# Fitting an antibody to a DUF1145 protein

The target was a DUF1145 domain-containing protein, with this sequence: MKALVGVGKCLVGLFWFGEVLNLFQVWPASVTTLYHFLSVVILGIHAFEAALASRLWGAQWVEPKYEKMQILVFGVFHLLALRDRQRQAVER

The starting binder was an antibody Fv, a pair of heavy-chain and light-chain variable domains: VH: EVQLVQSGGGLVQPGRSLRLSCTASGFDTSKSVASWVRQAPGKGLEWVGFIKRKEDGYTTEYAASVKGRFTISRDDSKSIAYLQMNSLKTEDTAVYYCTRLYNFVFYWGQGTLVTVSS VL: DVVMTQSPLSLPVTPGEPASISCRSSQSLLEFLGIVLLDWYLQKPGQSPQLLIYLASNRFSGVPDRFSGSGSGTDFTLKISRVEAEDVGVYYCMQYSPDLYLTFGPGTKVDIK

A model of the two together, with the target as the first chain:
Amino acid sequence: MKALVGVGKCLVGLFWFGEVLNLFQVWPASVTTLYHFLSVVILGIHAFEAALASRLWGAQWVEPKYEKMQILVFGVFHLLALRDRQRQAVER
Amino acid sequence: EVQLVQSGGGLVQPGRSLRLSCTASGFDTSKSVASWVRQAPGKGLEWVGFIKRKEDGYTTEYAASVKGRFTISRDDSKSIAYLQMNSLKTEDTAVYYCTRLYNFVFYWGQGTLVTVSS
Amino acid sequence: DVVMTQSPLSLPVTPGEPASISCRSSQSLLEFLGIVLLDWYLQKPGQSPQLLIYLASNRFSGVPDRFSGSGSGTDFTLKISRVEAEDVGVYYCMQYSPDLYLTFGPGTKVDIK
Repeated sequence: MKALVGVGKCLVGLFWFGEVLNLFQVWPASVTTLYHFLSVVILGIHAFEAALASRLWGAQWVEPKYEKMQILVFGVFHLLALRDRQRQAVER
Repeated sequence: EVQLVQSGGGLVQPGRSLRLSCTASGFDTSKSVASWVRQAPGKGLEWVGFIKRKEDGYTTEYAASVKGRFTISRDDSKSIAYLQMNSLKTEDTAVYYCTRLYNFVFYWGQGTLVTVSS
Repeated sequence: DVVMTQSPLSLPVTPGEPASISCRSSQSLLEFLGIVLLDWYLQKPGQSPQLLIYLASNRFSGVPDRFSGSGSGTDFTLKISRVEAEDVGVYYCMQYSPDLYLTFGPGTKVDIK
């Protein structure tokens, strides 16, 4: 599970880095348009995931803004990390 | 180490008021919801109300049985949550517990007995 | 509003034997990525409730591994694989909504035969 989460976050990070490069017109025009379209779709999915997770779990988060931002960037891969952290809550 | 230490309570006559306090330590209280739960003698646990954390605007909600009479407040600079109980009735006699939701876990105080009797 | 029920309400046990307590909700409880907002507590005589199981199946730190929780939807179960004398008390299930309203079951009194 940690390996899947780590690899997934890396791949999503690389995707966003490529979209940043797209702002400097690094890609051909046809690729530029497709990349922006995919970025909007992925951000929409991540925004939905962030809204849903915040609605269902947000009261339990120590740092809600941080967790929401991580879901906006990494989507389901951060949700899986959150789930695993919840299962490892520490006695005080 | 998370600890909730309660104070206040005692014997009061119907119609009077009482304020309970719950002091928390071991975590940043501004990041936790504070709830109150009561248990009448020989009965089960009953939710009283909560006050949400700072990021949620400190909004409050109450059980129908106490709404309008009880007020929950907090002071995060002192790590304290309060339950102000006004217009007390004999059916309010119970052990009152504070609880805090932090990092997916509810932590409980030791309980405070409130007896409302003539 | 969610109503929680428990079965049995009274459970006499013999030390060393297994025990099982059922908790049922009037509505299916929200589940997201296998997480259900349902806790199990033990209240020993004269004490405050102590957490045993959180999020339906997670054993709280320091809780003996003879305690386990399971279930989803409307049906949840707490199992004690080998009851010990120190396990006497009242067991409560509690659900909470994302809006943090708490609803308790009526309790199951576990006592030695």

The site took in a helical stretch of the target from Leu52 to Gln60, a short loop from Trp61 to Glu63, the helical residues just beyond it, and a second stretch from Leu79 toward the C-terminus. It mixed greasy leucines, valines and tryptophans with polar glutamines and arginines.

In the starting design, the third heavy-chain binding loop, CDR-H3, lay against target Gln60, Trp61, Val62 and Gln86. The first light-chain loop, CDR-L1, covered the hydrophobic patch around target Trp57. Residue numbers run sequentially along each chain and do not follow an antibody numbering scheme.

Every structure here, and every gain, loss or tie in binding, was computed rather than measured. Each mutant was built on the best design so far, called the working design, and compared with it.

## 1. Heavy-chain position 107

Changing heavy-chain tyrosine 107 to phenylalanine left predicted affinity about the same. The tyrosine had only grazed target Val90, and the phenylalanine made no lasting contact, so the missing hydroxyl probably mattered little. The tyrosine stayed.

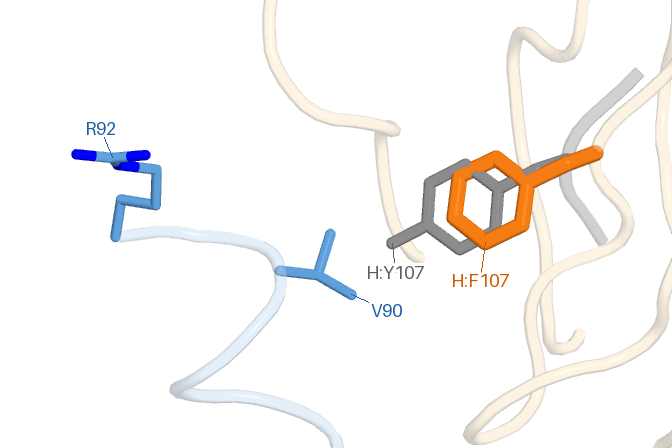
Heavy-chain tyrosine 107 to phenylalanine, with the old side chain in gray, the new one in orange, and target Val90 and Arg92 in blue. Here and below, any dashes link polar atoms that lie close in one sampled model; the text counts only contacts that most of the models share.

## 2. Heavy-chain position 55

Heavy-chain glutamate 55 to isoleucine, in CDR-H2, was expected to enhance affinity. The glutamate had rested on target Pro64, while the isoleucine reached both Pro64 and Lys65. A branched hydrocarbon plausibly suited the proline ring and the lysine's carbon stem better than an acid did. Ile55 entered the working design.

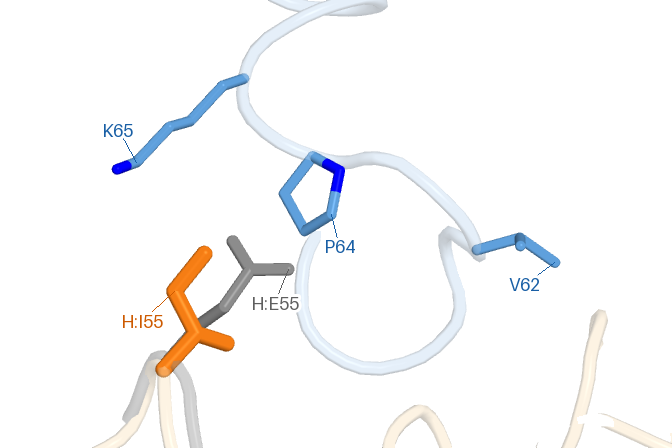
Heavy-chain glutamate 55 to isoleucine, beside target Val62, Pro64 and Lys65.

## 3. Light-chain position 60

In CDR-L2, light-chain phenylalanine 60 to tryptophan made no clear difference to modelled binding. The larger ring turned a glancing touch on target Val90 into closer packing, but that apparently added too little to matter, and it was not kept.

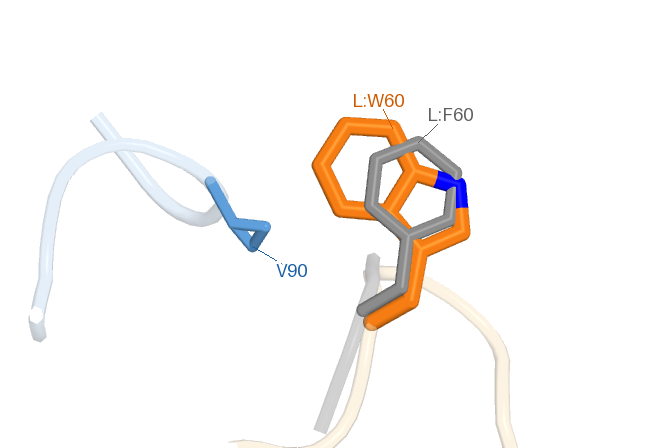
Light-chain phenylalanine 60 to tryptophan, next to target Val90.

## 4. Light-chain positions 34, 54 and 98

This mutant combined light-chain glycine 34 to aspartate, tyrosine 54 to isoleucine and proline 98 to isoleucine. By the model, it was about as likely to bind as the working design, and it was set aside.

Asp34, in CDR-L1, formed a salt bridge with target Arg83 and a backbone hydrogen bond to Arg87. Framework Ile54 lay against target Val90 as the tyrosine had, and Ile98, in CDR-L3, added target Arg55 to the proline's contact with Leu56. Light-chain Ser61 gained a backbone bond with target Val90, while light-chain Asn58 came away from Arg87. The effects may have been small or may have cancelled.

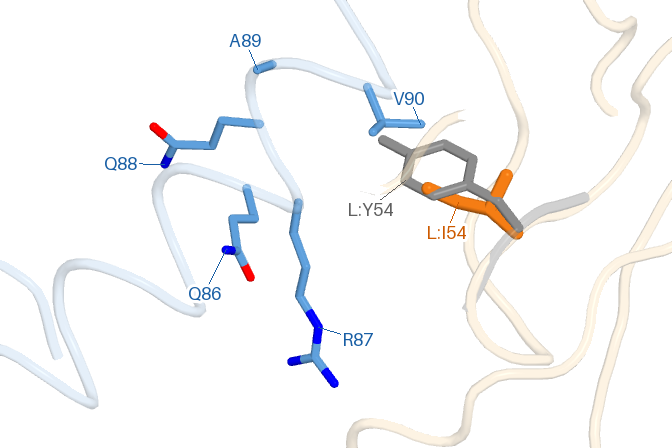
Light-chain tyrosine 54 to isoleucine, with target residues Gln86 through Val90.

## 5. Heavy-chain position 107

Heavy-chain tyrosine 107 to phenylalanine came up again, now alongside heavy-chain Ile55, and the prediction was another tie. Neither ring held a contact with the target. A hydrogen bond appeared elsewhere, from light-chain Asn58 to the backbone of target Arg87, without evident benefit. The working design was unchanged.

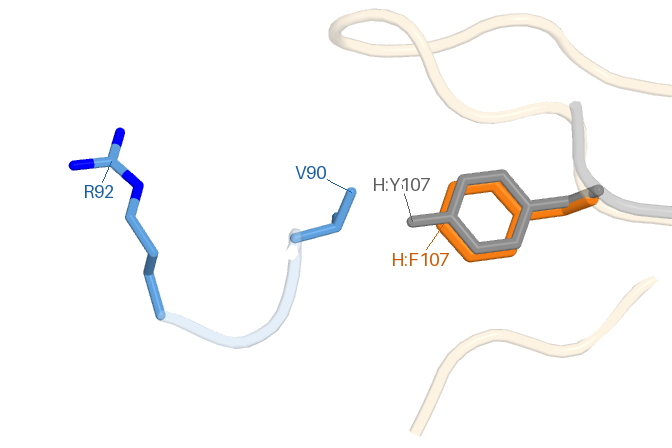
Heavy-chain tyrosine 107 to phenylalanine, shown with target Val90 and Arg92.

## 6. Light-chain position 55

Predicted affinity held steady with light-chain leucine 55 to phenylalanine, in CDR-L2. The ring settled on target Gln86, which the leucine had only brushed, and heavy-chain Leu101 picked up target Ala59. Light-chain Asn58, however, lost its packing on target Arg87, perhaps making it an even trade. The substitution was dropped.

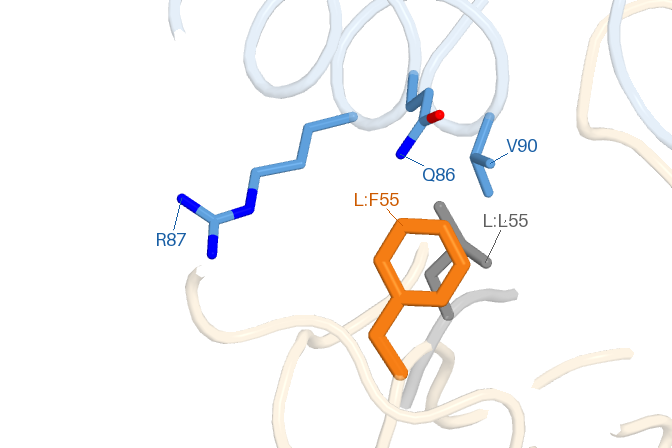
Light-chain leucine 55 to phenylalanine, near target Gln86, Arg87 and Val90.

## 7. Light-chain position 96

Light-chain tyrosine 96 to arginine, in CDR-L3, brought a predicted gain. Where the tyrosine had simply leaned on target Gln60, the arginine hydrogen-bonded to it. Heavy-chain Phe104 also gained a backbone-to-backbone hydrogen bond with that glutamine. A long, flexible hydrogen-bond donor may have suited this polar residue and helped CDR-H3 settle beside it. Arg96 was carried forward.

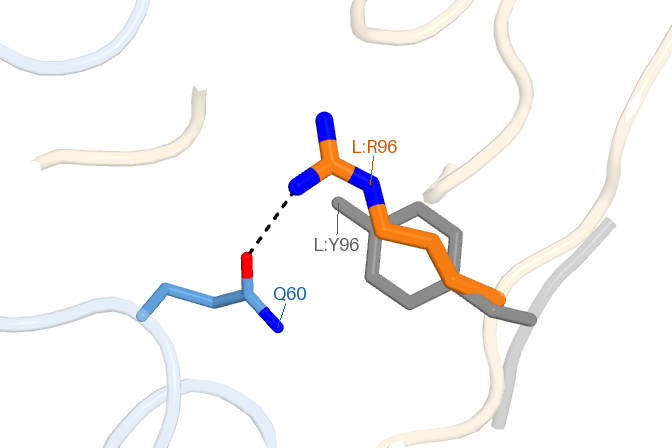
Light-chain tyrosine 96 to arginine, beside target Gln60.

## 8. Heavy-chain position 104

Heavy-chain phenylalanine 104 to lysine, in CDR-H3, was expected to reduce affinity sharply. The phenylalanine had nestled among target Trp57, Gln60, Trp61 and Gln86, with its backbone bonded to Gln60. Of those partners, the lysine kept only Gln86.

The lysine did hydrogen-bond to the backbone of target Arg85 and Gln88, and light-chain Tyr54 found new bonds to the target backbone too. These apparently could not replace an aromatic ring packed against tryptophans, so Phe104 stayed.

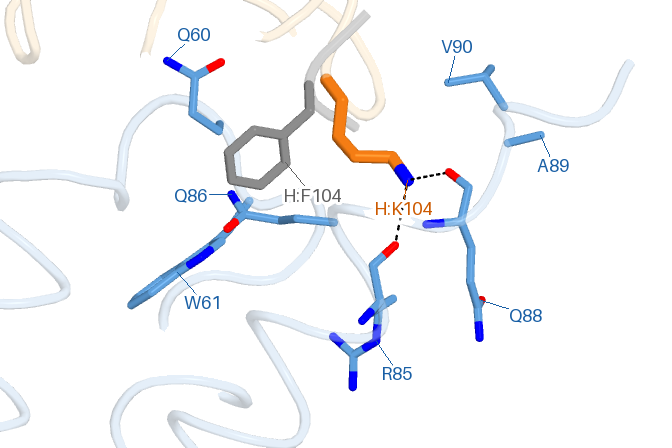
Heavy-chain phenylalanine 104 to lysine, among target residues including Gln60, Trp61, Arg85, Gln86 and Gln88.

## 9. Light-chain positions 56, 58 and 60

Light-chain alanine 56 to valine, asparagine 58 to aspartate and phenylalanine 60 to tryptophan, all in CDR-L2, together gave neither a predicted gain nor a loss. Asp58 packed against target Arg87 and formed a salt bridge with it, and the backbone of light-chain Gly34 bonded to the same arginine. Val56 stayed clear of the target, and Trp60 only skimmed target Ala89. Charge pairing can earn little when water competes for both partners, which may explain the tie. The mutant was not adopted.

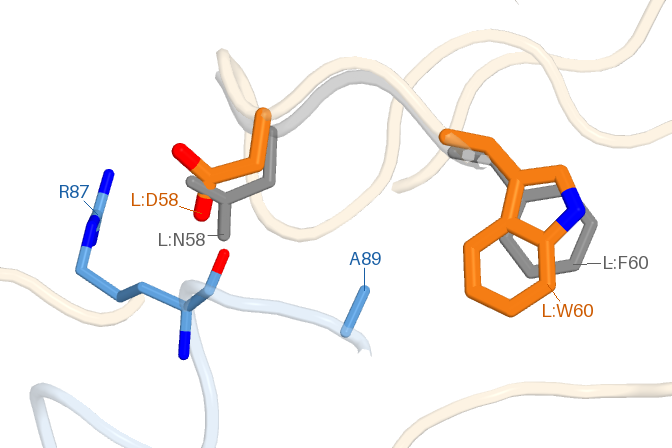
Light-chain phenylalanine 60 to tryptophan and asparagine 58 to aspartate, with target Arg87 and Ala89.

## 10. Light-chain positions 30, 56 and 100

With light-chain leucine 30 to proline, alanine 56 to valine and leucine 100 to proline, the antibody was more likely to bind, by the model. All three joined the working design.

Their own contacts did not explain the result. Pro30, in CDR-L1, grazed target Leu56 as the leucine had, Val56 had no lasting partner, and Pro100, in CDR-L3, touched target Ala59 more lightly than before. In the heavy chain, though, Leu101 reached target Ala59, Asn103 made a backbone bond with target Gln60, and Phe104 exchanged target Trp57 for Arg85. Meanwhile, light-chain Arg96 lost its bond to target Gln60, and light-chain Asp99 its salt bridge with target Arg55.

Proline restricts the backbone, so altered light-chain loops may have helped seat CDR-H3, but no single substitution could be credited.

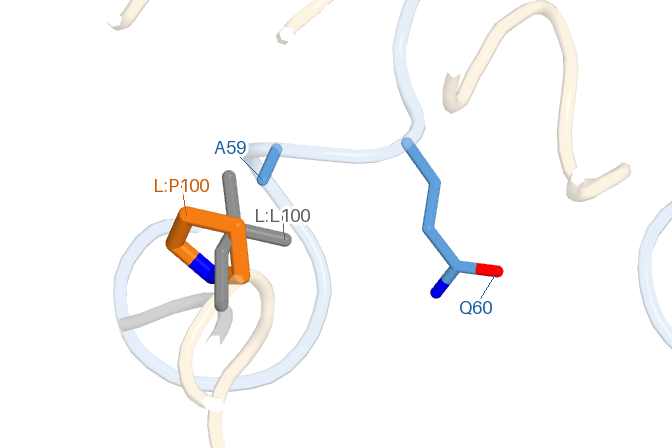
Light-chain leucine 100 to proline, near target Ala59 and Gln60.

## 11. Heavy-chain position 104 and light-chain positions 35 and 54

Heavy-chain phenylalanine 104 to glycine arrived with light-chain isoleucine 35 to histidine and tyrosine 54 to aspartate. The result was a large predicted loss, and none was kept.

Gly104 retained the backbone bond with target Gln60 but gave up the ring's packing on Gln60, Trp61, Arg85 and Gln86. His35 held target Trp57 and Arg83 but lost Arg87. Asp54 rested on target Val90, without the tyrosine's bonds to the backbone of Arg87 and Ala89. Mutant 8 made the missing phenylalanine a likely cause, although the light-chain substitutions could have contributed.

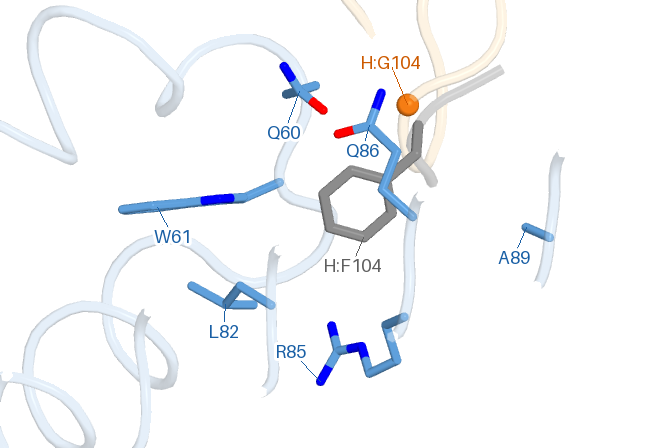
Heavy-chain phenylalanine 104 to glycine, with target Gln60, Trp61, Leu82, Arg85, Gln86 and Ala89.

## 12. Light-chain position 58

On its own, light-chain asparagine 58 to aspartate was expected to preserve affinity. A faint contact with target Arg87 became a salt bridge, and light-chain Ser61 gained a backbone bond with target Val90. Yet light-chain Tyr54 lost both its packing and its hydrogen bond at Arg87, so the arginine may merely have changed partners. The working design stood.

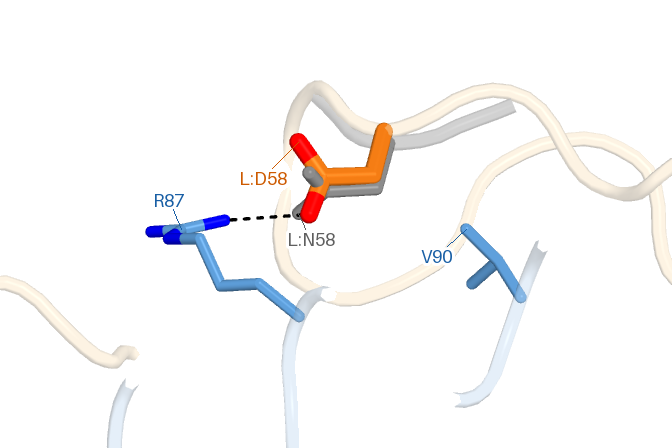
Light-chain asparagine 58 to aspartate, beside target Arg87 and Val90.

## 13. Heavy-chain positions 101 and 102 and light-chain position 34

This mutant carried heavy-chain leucine 101 to alanine and tyrosine 102 to serine, plus light-chain glycine 34 to leucine. The model found it far less likely to bind, and it was discarded.

Ala101 still met target Gln60 but no longer reached Ala59, and Ser102 only brushed target Val62, where the tyrosine had packed. Leu34 made just fleeting contact with target Arg83 and Arg87, while neighbouring light-chain Ile35 lost Arg87. Shrinking the CDR-H3 side chains probably loosened the fit despite some new contacts nearby, though replacing the flexible glycine may also have hurt.

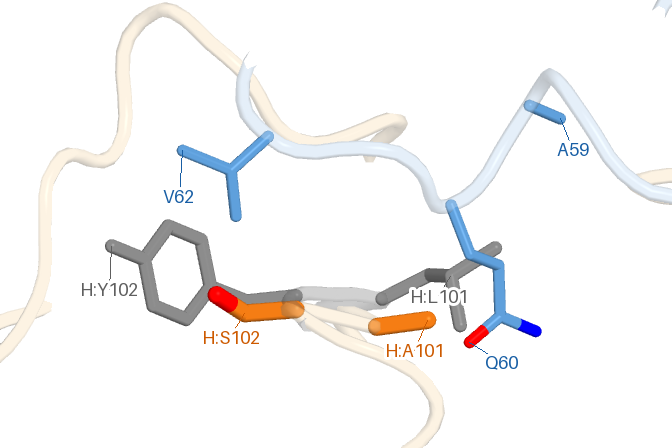
Heavy-chain leucine 101 to alanine and tyrosine 102 to serine, with target Ala59, Gln60 and Val62.

## 14. Light-chain position 60

Light-chain phenylalanine 60 to tryptophan returned by itself, with no appreciable change in computed affinity. The phenylalanine had been just within reach of target Glu91, whereas the tryptophan lay across Ala89 and Val90. As in mutant 3, extra packing here seemed insufficient alone, and it was not retained.

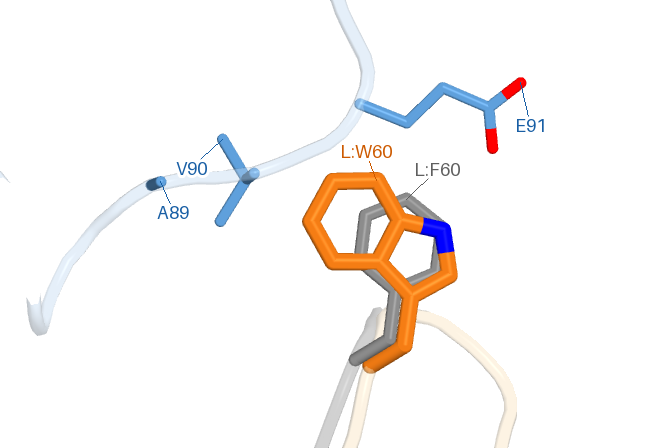
Light-chain phenylalanine 60 to tryptophan, near target Ala89, Val90 and Glu91.

## 15. Light-chain positions 58, 60 and 101

Together, light-chain asparagine 58 to aspartate, phenylalanine 60 to tryptophan and tyrosine 101 to arginine were expected to enhance affinity. This mutant became the working design.

Asp58 paired with target Arg87, which light-chain Tyr54 again released, and Trp60 covered target Ala89 and Val90. Hydrogen bonds involving backbone atoms appeared between heavy-chain Arg53 and target Ala59, heavy-chain Asn103 and target Arg92, and light-chain Gly34 and target Arg87. Light-chain position 101, in CDR-L3, had no lasting target contact before or after.

Asp58 and Trp60 had been neutral singly, and also together in mutant 9 on an earlier background. They may have cooperated here, or Arg101 may have acted indirectly. The contacts did not settle which.

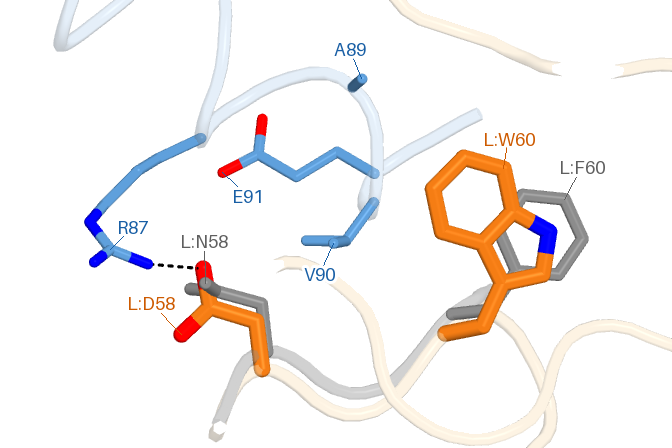
Light-chain phenylalanine 60 to tryptophan and asparagine 58 to aspartate, with target Arg87, Ala89, Val90 and Glu91.

## 16. Heavy-chain position 101

Heavy-chain leucine 101 to aspartate produced a steep predicted loss. The aspartate hydrogen-bonded to target Gln60 but surrendered the leucine's packing on Ala59 and Gln60. Along the loop, heavy-chain Asn103 lost its bond to target Arg92, and heavy-chain Phe104 lost its backbone bond with target Gln60 and shifted from Arg85 to Trp57. A charge in this snug spot was probably costly to strip of water and may have unsettled CDR-H3. Leu101 remained.

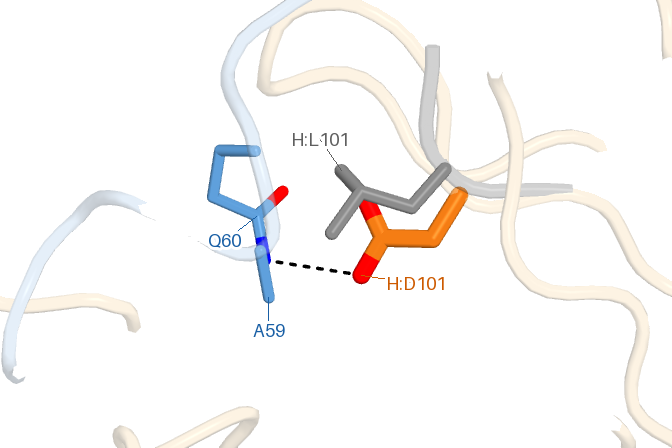
Heavy-chain leucine 101 to aspartate, beside target Ala59 and Gln60.

## 17. Heavy-chain position 53

Modelled binding was essentially unchanged by heavy-chain arginine 53 to isoleucine, in CDR-H2. The arginine had packed on target Ala59 and bonded to the backbone of Gly58, Ala59 and Trp61, while the isoleucine leaned on Pro64 instead. Heavy-chain Ile55 also lost target Lys65, and heavy-chain Phe104 its backbone bond with target Gln60. The contacts did not readily explain why those losses cost so little. The arginine was kept.

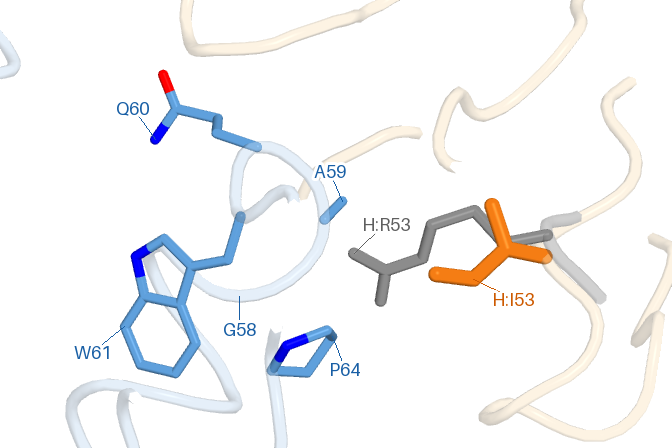
Heavy-chain arginine 53 to isoleucine, with target Gly58, Ala59, Gln60, Trp61 and Pro64.

## The final design

The best design overall was mutant 15: VH: EVQLVQSGGGLVQPGRSLRLSCTASGFDTSKSVASWVRQAPGKGLEWVGFIKRKIDGYTTEYAASVKGRFTISRDDSKSIAYLQMNSLKTEDTAVYYCTRLYNFVFYWGQGTLVTVSS VL: DVVMTQSPLSLPVTPGEPASISCRSSQSLPEFLGIVLLDWYLQKPGQSPQLLIYLVSDRWSGVPDRFSGSGSGTDFTLKISRVEAEDVGVYYCMQRSPDPRLTFGPGTKVDIK

It carried heavy-chain Ile55 and light-chain Pro30, Val56, Asp58, Trp60, Arg96, Pro100 and Arg101. By the model, it was far more likely to bind than the starting antibody, and its interface was predicted with confidence.

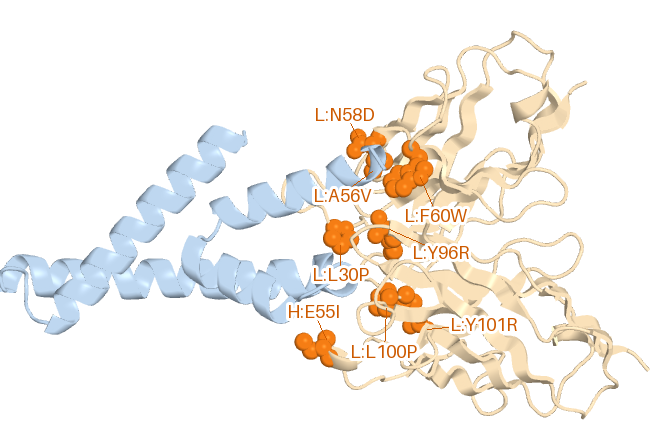
The whole final complex, with the target in pale blue, the binder in pale orange, and side chains that differ from the start as orange spheres.

## What the target wanted from a binder

The predictions favored bulky, uncharged CDR-H3 side chains against target Ala59 through Val62. The clearest cases were an aromatic ring at heavy-chain 104, spanning target Trp61 and Gln86, and a hydrophobic leucine at heavy-chain 101. Heavy-chain Tyr102 covered target Val62, and light-chain Phe32, Leu33 and Ile35 covered the patch around target Trp57, though none of these was tested alone.

Around that core, the model preferred isoleucine to glutamate at heavy-chain 55, by target Pro64, and a hydrogen-bonding arginine at light-chain 96, by target Gln60. Other light-chain gains came only in sets: prolines at 30 and 100 with Val56, and an acid at 58 facing target Arg87 with Trp60 and Arg101. Single substitutions that added contacts along target Gln86 to Val90 made little predicted difference.

What the predictions warned against was charge or lost bulk at heavy-chain 101 and 104. Every mutant with such a change was expected to bind far more weakly, even when it gained hydrogen bonds in exchange.